# A minibinder against the helical surface of TsaB

A glycine lies in the middle of a helical patch on bacterial TsaB, the tRNA threonylcarbamoyladenosine biosynthesis protein. Having no side chain, it leaves room among the surrounding leucines and a methionine, where a 71-residue minibinder is modelled to rest.

Target sequence: MSIEANSQNTVLALDTCTEMCSVAICHHGQVFSQIQDAPREHSQRLLPMVQDVLEQASLKLSDIDVIAYGRGPGSFTGIRICTSMTQGLALGQELPVIGISTLAAMAQAAIASIQAQQVIAAIDARMGEIYVAQFVNDKGIAKLVGQEQVCAPDHFCCALDKSLPIHICGTGFDAYPELIGNQVLVEAAKYPNAANMLPLAAQGIAANQTTTVDELAPIYLRDTVTWKKLPGRE

Starting binder sequence: GGLTRKEAKELQEEIFGELVKFLAKNLGDVFGNLRRIAKAVRAVWYADIPPRESDEAEDRALDRRYERILQ

Modelled complex:
Amino acid sequence: MSIEANSQNTVLALDTCTEMCSVAICHHGQVFSQIQDAPREHSQRLLPMVQDVLEQASLKLSDIDVIAYGRGPGSFTGIRICTSMTQGLALGQELPVIGISTLAAMAQAAIASIQAQQVIAAIDARMGEIYVAQFVNDKGIAKLVGQEQVCAPDHFCCALDKSLPIHICGTGFDAYPELIGNQVLVEAAKYPNAANMLPLAAQGIAANQTTTVDELAPIYLRDTVTWKKLPGRE
Amino acid sequence: GGLTRKEAKELQEEIFGELVKFLAKNLGDVFGNLRRIAKAVRAVWYADIPPRESDEAEDRALDRRYERILQ
């Protein structure tokens, strides 16, 4: 399959895994996107935002070829909203789907905004931990170094080249500012954004990494279900 | 924190309702897929909630509610 096959796909990207709700479409190399700070409103905001971005692009839902979804890490509720919405959208038209790391999308934002060469992305995982991953800039695309982790902040070990600049991003550094050291925070990359998922999705599509919606696989990293006792449950 | 079971049910129902509205507006004919969509949404939201005897009765009631919507 030629490099041009990816540029011909119309990709809808969506994410609700953290504080922001975002939607992006790439169509013939043009990107249309929205992002909103929508705490506790992701489920109400996402589909209207999809509608708005389709209209901005002068597209119908039936024009979408692939859905890229934020597969985590992030809040359990946010991941479930993203996963459920993706399933609903994809099942109607049997669309292939591709899961994109929220940490990778943040690293991609640092690459896009300031041409970062090495990135550490961290999300506040609550309960004294962070979700964290490290990336290098591989021809403009965030490439994971090692594995995504959930760990206490002081258990994270940098595997990047410390003799070269390392940029950092994400709410993990707000929560644990002692991790910052002398590194420069990239504010534009603080949250995952669906617009920055699009280059990662294009790479994955070219590598045949799409799946059917039945194979959709969110990443929680913290694979323990948190279930509060319901008030009034008998 | 996590969600209570009641909050999870409310979000699940909200998500399904938003999906039905959006798909009906954008595709026209969604009735052939509504059962698959409802089943998929429910599976995501309840896959990690351990079943108990009283929970199963509530789950069956919720399933019947969705089936009535699909008619």
């Amino acid at each position: 399959m030629s490099i041009e096959a990816n540029s011909q796909n119309t990709v809808l990207a969506l994410d609700t895994c953290t504080e922001m709700c975002s939607v992006a479409i790439c169509h013939h190399g043009q990107v249309f996107s929205q992002i909103q700070d929508a705490p506790r409103e992701h489920s109400q905001r996402l589909l209207p935002m999809v509608q708005d971005v389709l209209e901005q692009a002068s597209l119908k839902l039936s024009d979408i070829d692939v859905i890229a979804y934020g597969r985590g890490p992030g809040s359990f509720t946010g991941i479930r909203i993203c996963t459920s919405m993706t399933q609903g959208l994809a099942l109607g038209q049997e669309l292939p789907v591709i899961g994109i790391s929220t940490l990778a999308a943040m690293a991609q934002a640092a690459i896009a905004s300031i041409q970062a060469q090495q990135v550490i992305a961290a999300i506040d995982a609550r309960m004294g931990e962070i979700y964290v991953a490290q990336f290098v800039n591989d021809k403009g695309i965030a490439k994971l170094v090692g594995q995504e982790q959930v760990c206490a902040p002081d258990h994270f070990c940098c595997a990047l080249d410390k003799s070269l600049p390392i940029h950092i991003c994400g709410t993990g550094f707000d929560a644990y500012p002692e991790l910052i050291g002398n590194q420069v925070l990239v504010e534009a990359a603080k949250y995952p954004n669906a617009a920055n998922m699009l280059p990662l999705a294009a790479q994955g599509i070219a590598a045949n990494q799409t799946t059917t919606v039945d194979e959709l696989a969110p990443i929680y990293l913290r694979d323990t279900v948190t279930w509060k006792k319901l008030p009034g449950r008998e | 924190g996590g969600l209570t079971r009641k909050e999870a049910k409310e979000l699940q129902e909200e998500i399904f309702g938003e999906l039905v509205k959006f798909l009906a507006k954008n595709l026209g004919d969604v009735f052939g897929n509504l059962r698959r969509i409802a089943k998929a949404v429910r599976a995501v939201w309840y896959a990690d909630i351990p079943p108990r005897e009283s929970d199963e009765a509530e789950d069956r009631a919720l399933d019947r509610r969705y089936e009535r919507i699909l008619q």

Every structure and outcome here is computed, and none rests on a binding measurement. Each candidate makes one or two swaps in the reference, the best design so far, and its swaps carry forward only if it scores above that reference. Swapped residues always belong to the binder.

## Helices 1 and 2 and the loop that follows

What does I15->V + N33->L do to the starting design? Predicted affinity is higher, and this candidate becomes the reference. In helix 1, I15 touches target I81, S84 and M85, while the smaller valine keeps only M85. In helix 2, N33 grazes target L91 and G92, while leucine settles against G92. The binder shifts, bringing its L27 onto G92 too and ending a close approach between the positive charges of binder R5 and target R233. Either effect may help, but neither swap can be credited alone.

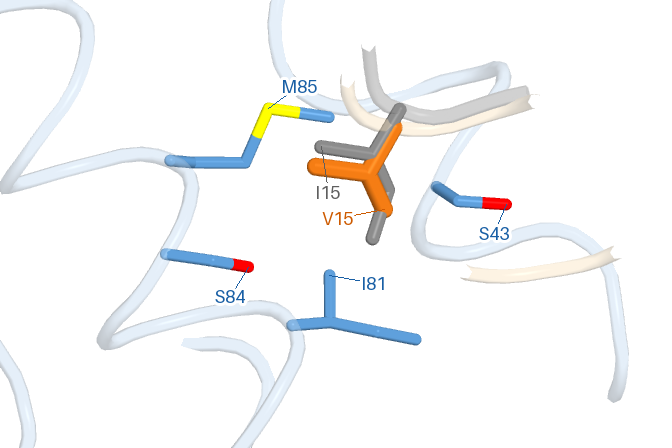
I15->V, with the old side chain in gray, the new one in orange, and target S43, I81, S84 and M85 in blue. The close-ups each come from a single predicted structure, whose polar contacts are dashed; the description keeps to bonds found in a majority of the models.

How does V41->H + D48->M fare? Computed binding goes down. V41 sits against target S84, which histidine hardly reaches, and loop position 48 trades target F76 and R222 for R80. Binder L3, E14 and V44 also lose packing. A bulky, polar ring may fit poorly at 41, though the pair leaves the cause open.

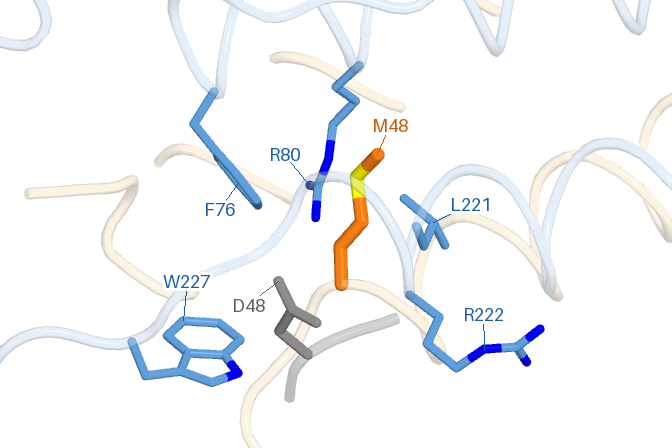
D48->M beside target F76, R80, R222 and W227.

Does A47->W make a difference? Predicted affinity is essentially unchanged. The loop alanine has no lasting contact with the target, and even tryptophan only brushes target R80, probably burying too little surface to matter.

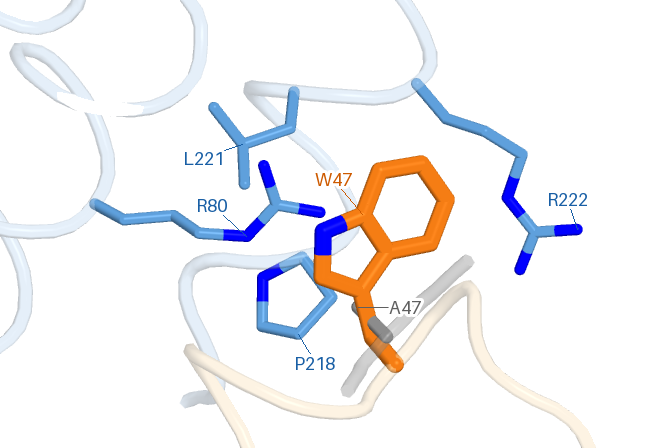
A47->W with target R80, P218, L221 and R222.

What follows from V44->Y? The candidate scores below the reference. Valine nestles against target R80, T83 and S84. Tyrosine keeps T83 but otherwise reaches toward target Q87, L216 and P218. A compact fit against the nearby helix seems to be worth more than a longer reach.

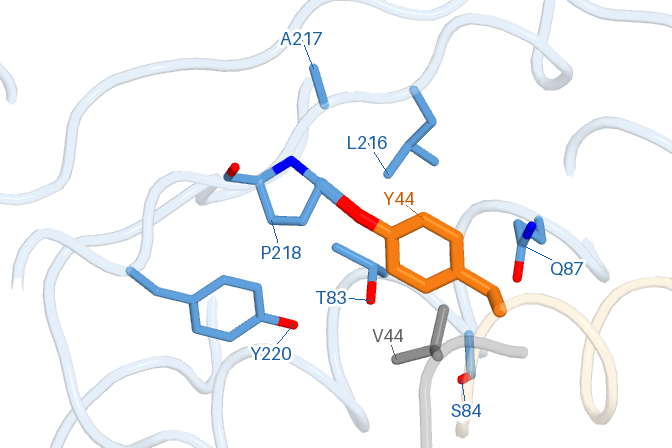
V44->Y among target T83, S84, Q87, L216 and P218.

Where does D48->Y land? It scores level with the reference, so D48 stays. Like methionine earlier, tyrosine leaves target F76 and R222 for R80. That exchange is apparently tolerable, which casts suspicion on V41->H in the earlier pair without proving the case.

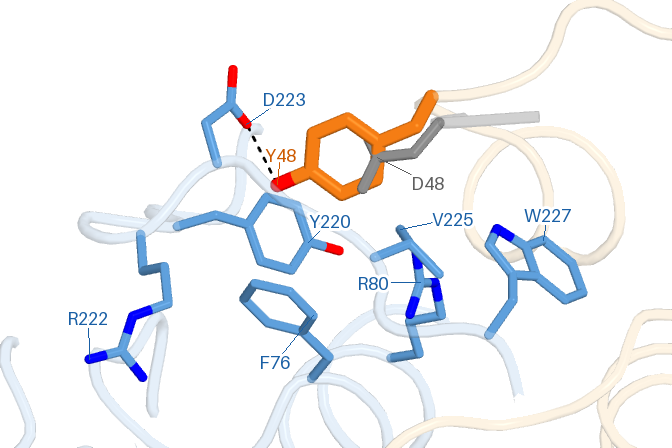
D48->Y near target F76, R80, R222 and W227.

## Across the binder's helices

What is the effect of E18->L? Computed binding holds steady. Glutamate skims target S43, Q44, L47 and M85, and leucine makes firmer contact with S43 and M85. However, binder E14 loses its hydrogen bond and packing with target Q44, and binder L19 loses target L89. The gains and losses may cancel.

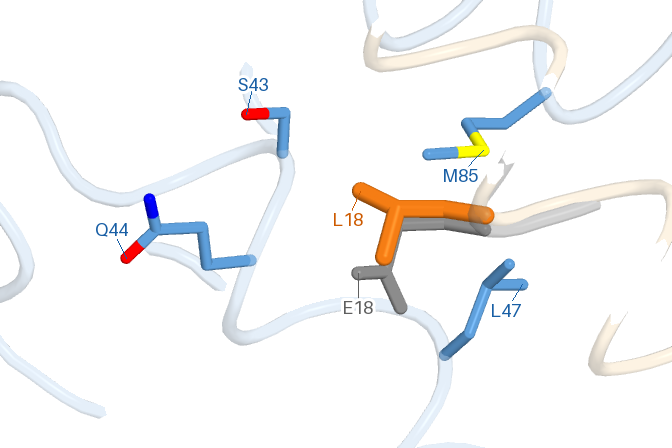
E18->L facing target S43, Q44, L47 and M85.

How does L27->W + W45->E compare? It is far inferior by the score. In the reference, L27 covers target L61, G92 and Q93, while W45 lies against target R80 and I81 and hydrogen-bonds to R80 and S84. The candidate cannot be placed reliably on the target, so its contacts are unknown. Crowding at 27 and a charge beside the nonpolar I81 are both plausible causes.

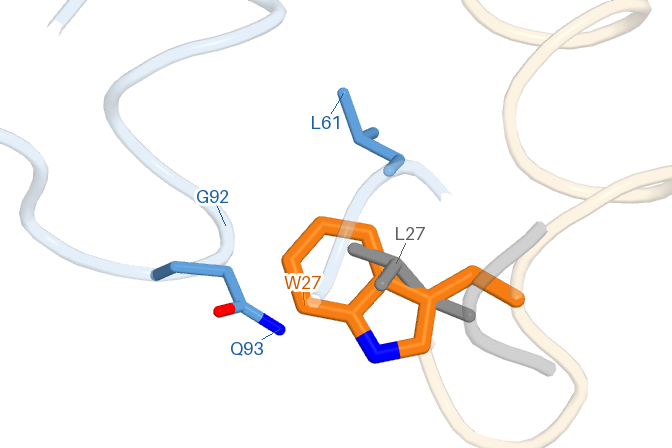
L27->W with target L61, G92 and Q93.

Does E56->D matter? The score stays about where it was. Neither side chain at this helix 3 position holds a contact with the target, and the swap preserves the negative charge.

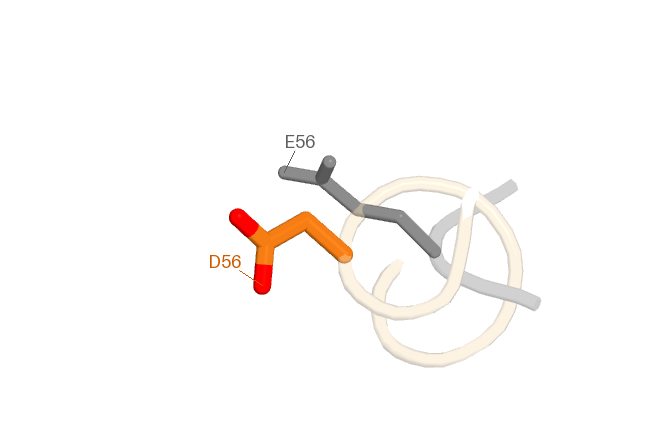
E56->D, with no target residue near enough to draw.

What happens with W45->I? The swap is expected to enhance affinity, and it joins the reference. Isoleucine keeps the backbone hydrogen bond to target R80 but gives up the ring's packing against R80 and I81 and its hydrogen bond to target S84. Binder V44 gains target Q87, while binder L3 loses target T77. These contacts do not explain the gain, though a smaller side chain might let helix 2 sit more comfortably.

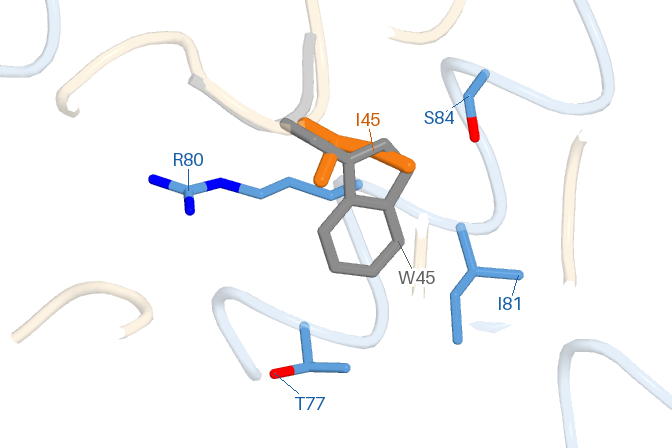
W45->I beside target T77, R80, I81 and S84.

## Along helix 1

What comes of L11->I + F22->R? Predicted affinity is much lower, and no dependable bound arrangement emerges. In the reference, L11 meets target I81, and F22 occupies a largely nonpolar patch formed by target L47, V50, Q51, L61 and L89. Burying a charge there would be costly, so arginine is the likelier culprit, although it is not tested alone.

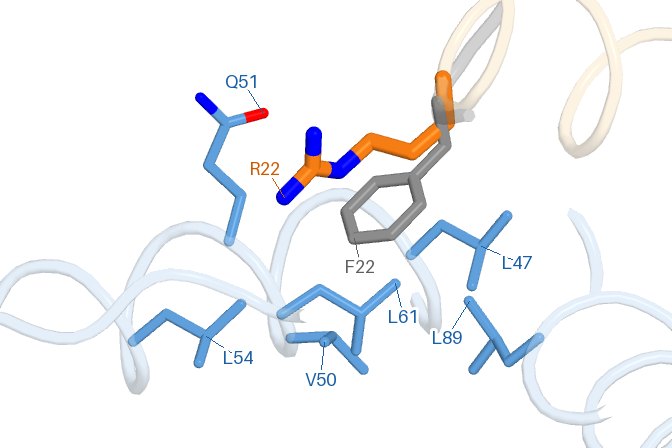
F22->R among target L47, V50, Q51, L61 and L89.

How does the design respond to K25->M? Computed binding is about the same. Both side chains only graze target Q51, so removing the charge appears to offer little at this edge of the site.

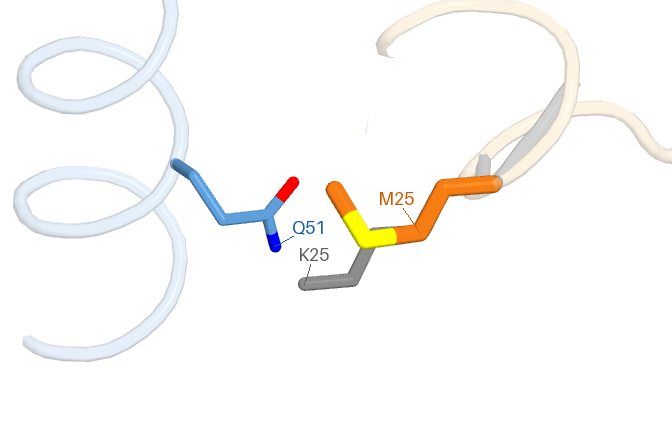
K25->M next to target Q51.

What does L23->W bring? The candidate scores far below the reference. Leucine lightly touches target L61, G88 and L89. Tryptophan presses against target L61, L89, G92 and Q93 and hydrogen-bonds to the G88 backbone, and binder E18 and I37 gain contacts too. Yet binder L19, F22 and N26 lose their packing with target L89, Q51 and L61, respectively. The large ring probably wedges its neighbours away from the surface.

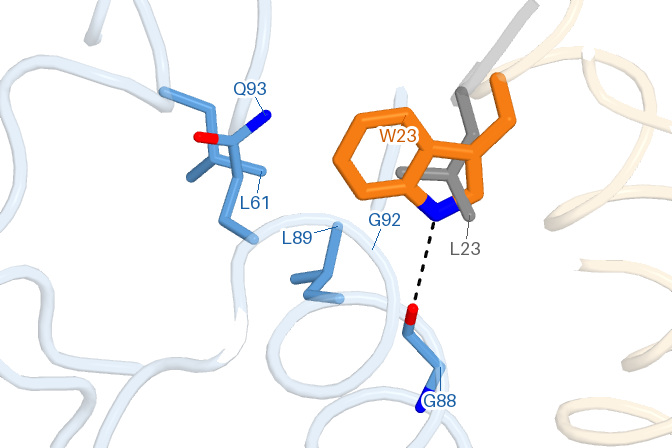
L23->W with target L61, G88, L89, G92 and Q93.

Does E18->N change the picture? Predicted affinity stays much the same. Asparagine replaces glutamate's glancing contacts with a hydrogen bond to the backbone of target S43. Such a bond may merely replace one to water, and charged, nonpolar and neutral polar residues all score alike here.

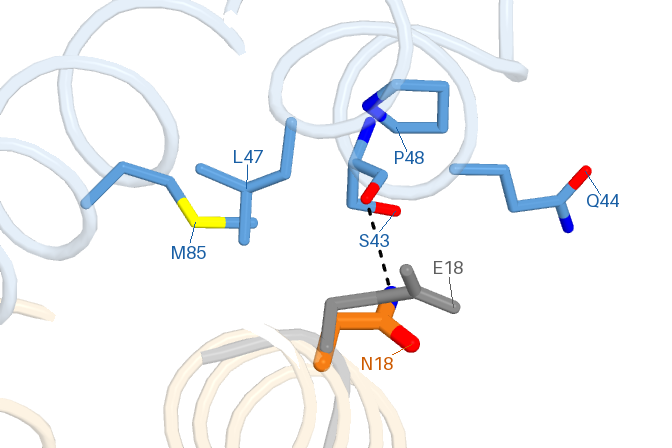
E18->N near target S43, Q44, L47, P48 and M85.

Where does L19->Y + I45->L stand? Computed binding goes down sharply, and the binder's placement becomes uncertain. In the reference, L19 fits among target L47, M85, G88 and L89, and I45 bonds through its backbone to target R80. Tyrosine may be too large and polar for the space over the glycine, but a contribution from the swap at 45 cannot be excluded.

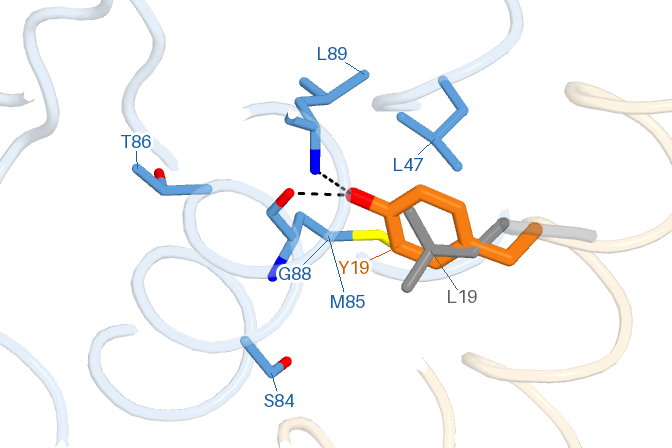
L19->Y among target L47, M85, G88 and L89.

## The periphery and the target helix around G88

What is the result of L3->V? It makes no appreciable difference to the score. Both residues, in the binder's opening loop, make only faint contact with target T77 and R80, so there seems to be little to lose.

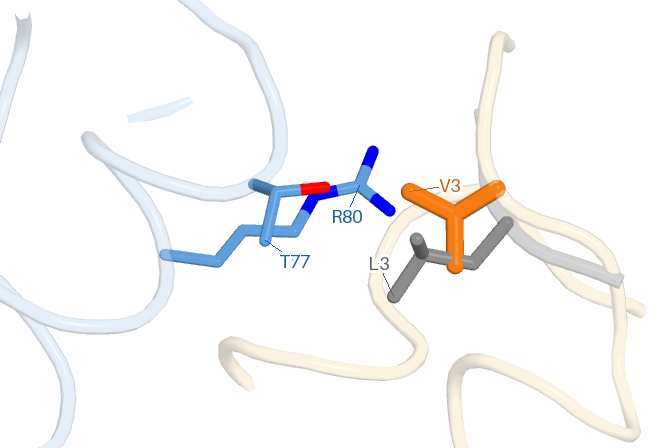
L3->V beside target T77 and R80.

How does D63->V turn out? It is superior by the score and is carried into the reference. Neither residue at this helix 3 position has a steady target contact, and binder V44 loses its packing with target Q87, so the contacts leave the gain unexplained. An effect on the binder's own fold or charge is possible.

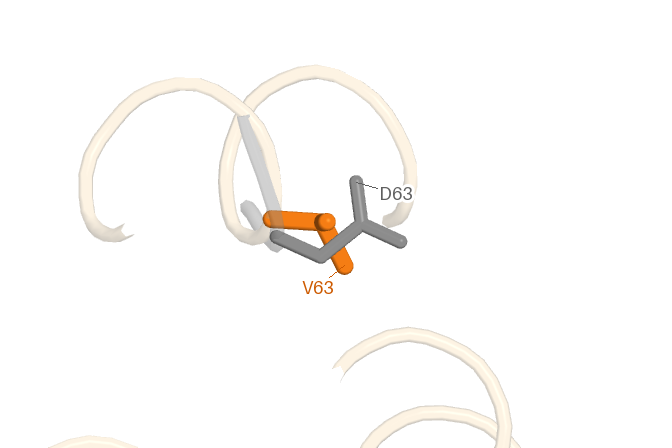
D63->V, with no target residue within drawing range.

What about G32->P + A40->V? Predicted affinity is comparable, and the reference stands. Position 32 makes no lasting target contact either way. Valine at 40 keeps target Q87 and adds L91, but binder V41 loses target S84, which may offset the addition.

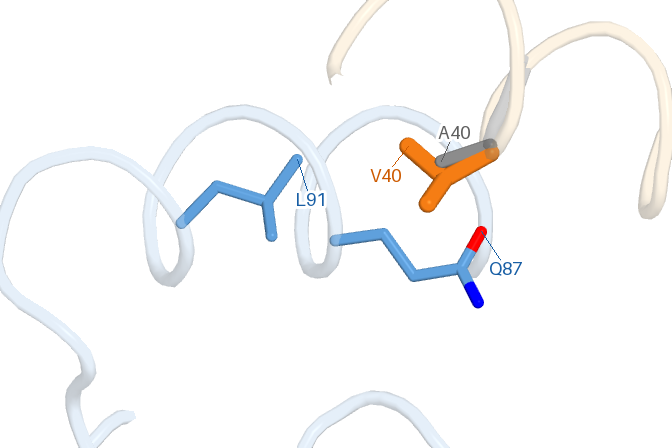
A40->V with target Q87 and L91.

What does L23->Y + I45->Q do? The pair is expected to reduce affinity greatly. Where leucine made light contact, tyrosine lies against target L61, G88 and G92 and hydrogen-bonds to the backbone of G88, L89 and G92. Glutamine adds hydrogen bonds to target S84 and the R80 backbone. Despite these and other gains, binder N26 and L27 lose target L61, and L27 also loses target Q93. The resemblance to L23->W suggests crowding at 23, though glutamine may share the blame.

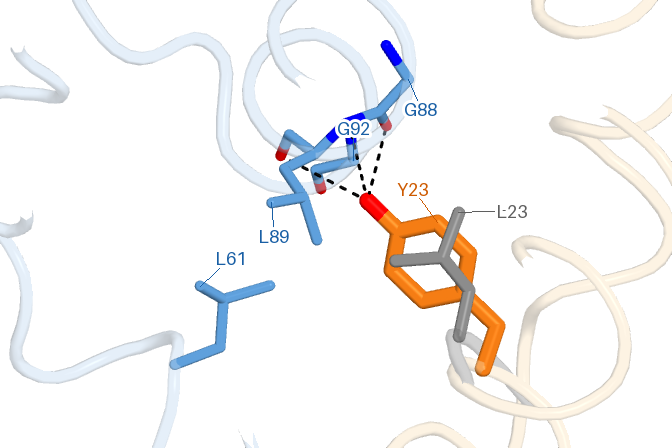
L23->Y facing target L61, G88, L89 and G92.

## The whole interface

The best design combines I15->V + N33->L + W45->I + D63->V. It scores far above the start, and its interface is predicted with confidence.

Final binder sequence: GGLTRKEAKELQEEVFGELVKFLAKNLGDVFGLLRRIAKAVRAVIYADIPPRESDEAEDRALVRRYERILQ

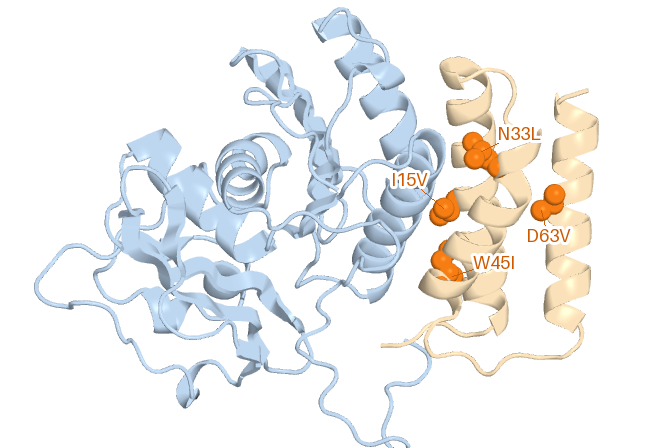
The final complex, with the target in pale blue, the binder in pale orange, and side chains that differ from the start as orange spheres.

The predictions favor a nonpolar stripe along binder helix 1: L11 on target I81, V15 on M85, L19 over G88, F22 in the patch around L47 and L89, and L27 by L61 and G92. Hydrogen bonds from binder E14 to target S43 and from binder N26 to target Q51 flank it. On helix 2, they favor aliphatic side chains, with L33 against target G92 and compact A40, V41, V44 and I45 along target R80 to Q87. Binder D48 forms a salt bridge with R80, although tyrosine there is tolerated in an earlier reference. Away from the interface, valine is preferred to aspartate at binder position 63.

The predictions argue against large aromatic rings at binder positions 23 and 44, even when they add contacts. Paired swaps warn, less directly, against bulk at 19, 27 and 41 and charge at 22 and 45. Positions 3, 18, 25, 47 and 56 accept the alternatives tried with little computed effect. Overall, the favored side chains are those that fit their own space and leave their neighbours seated on the target.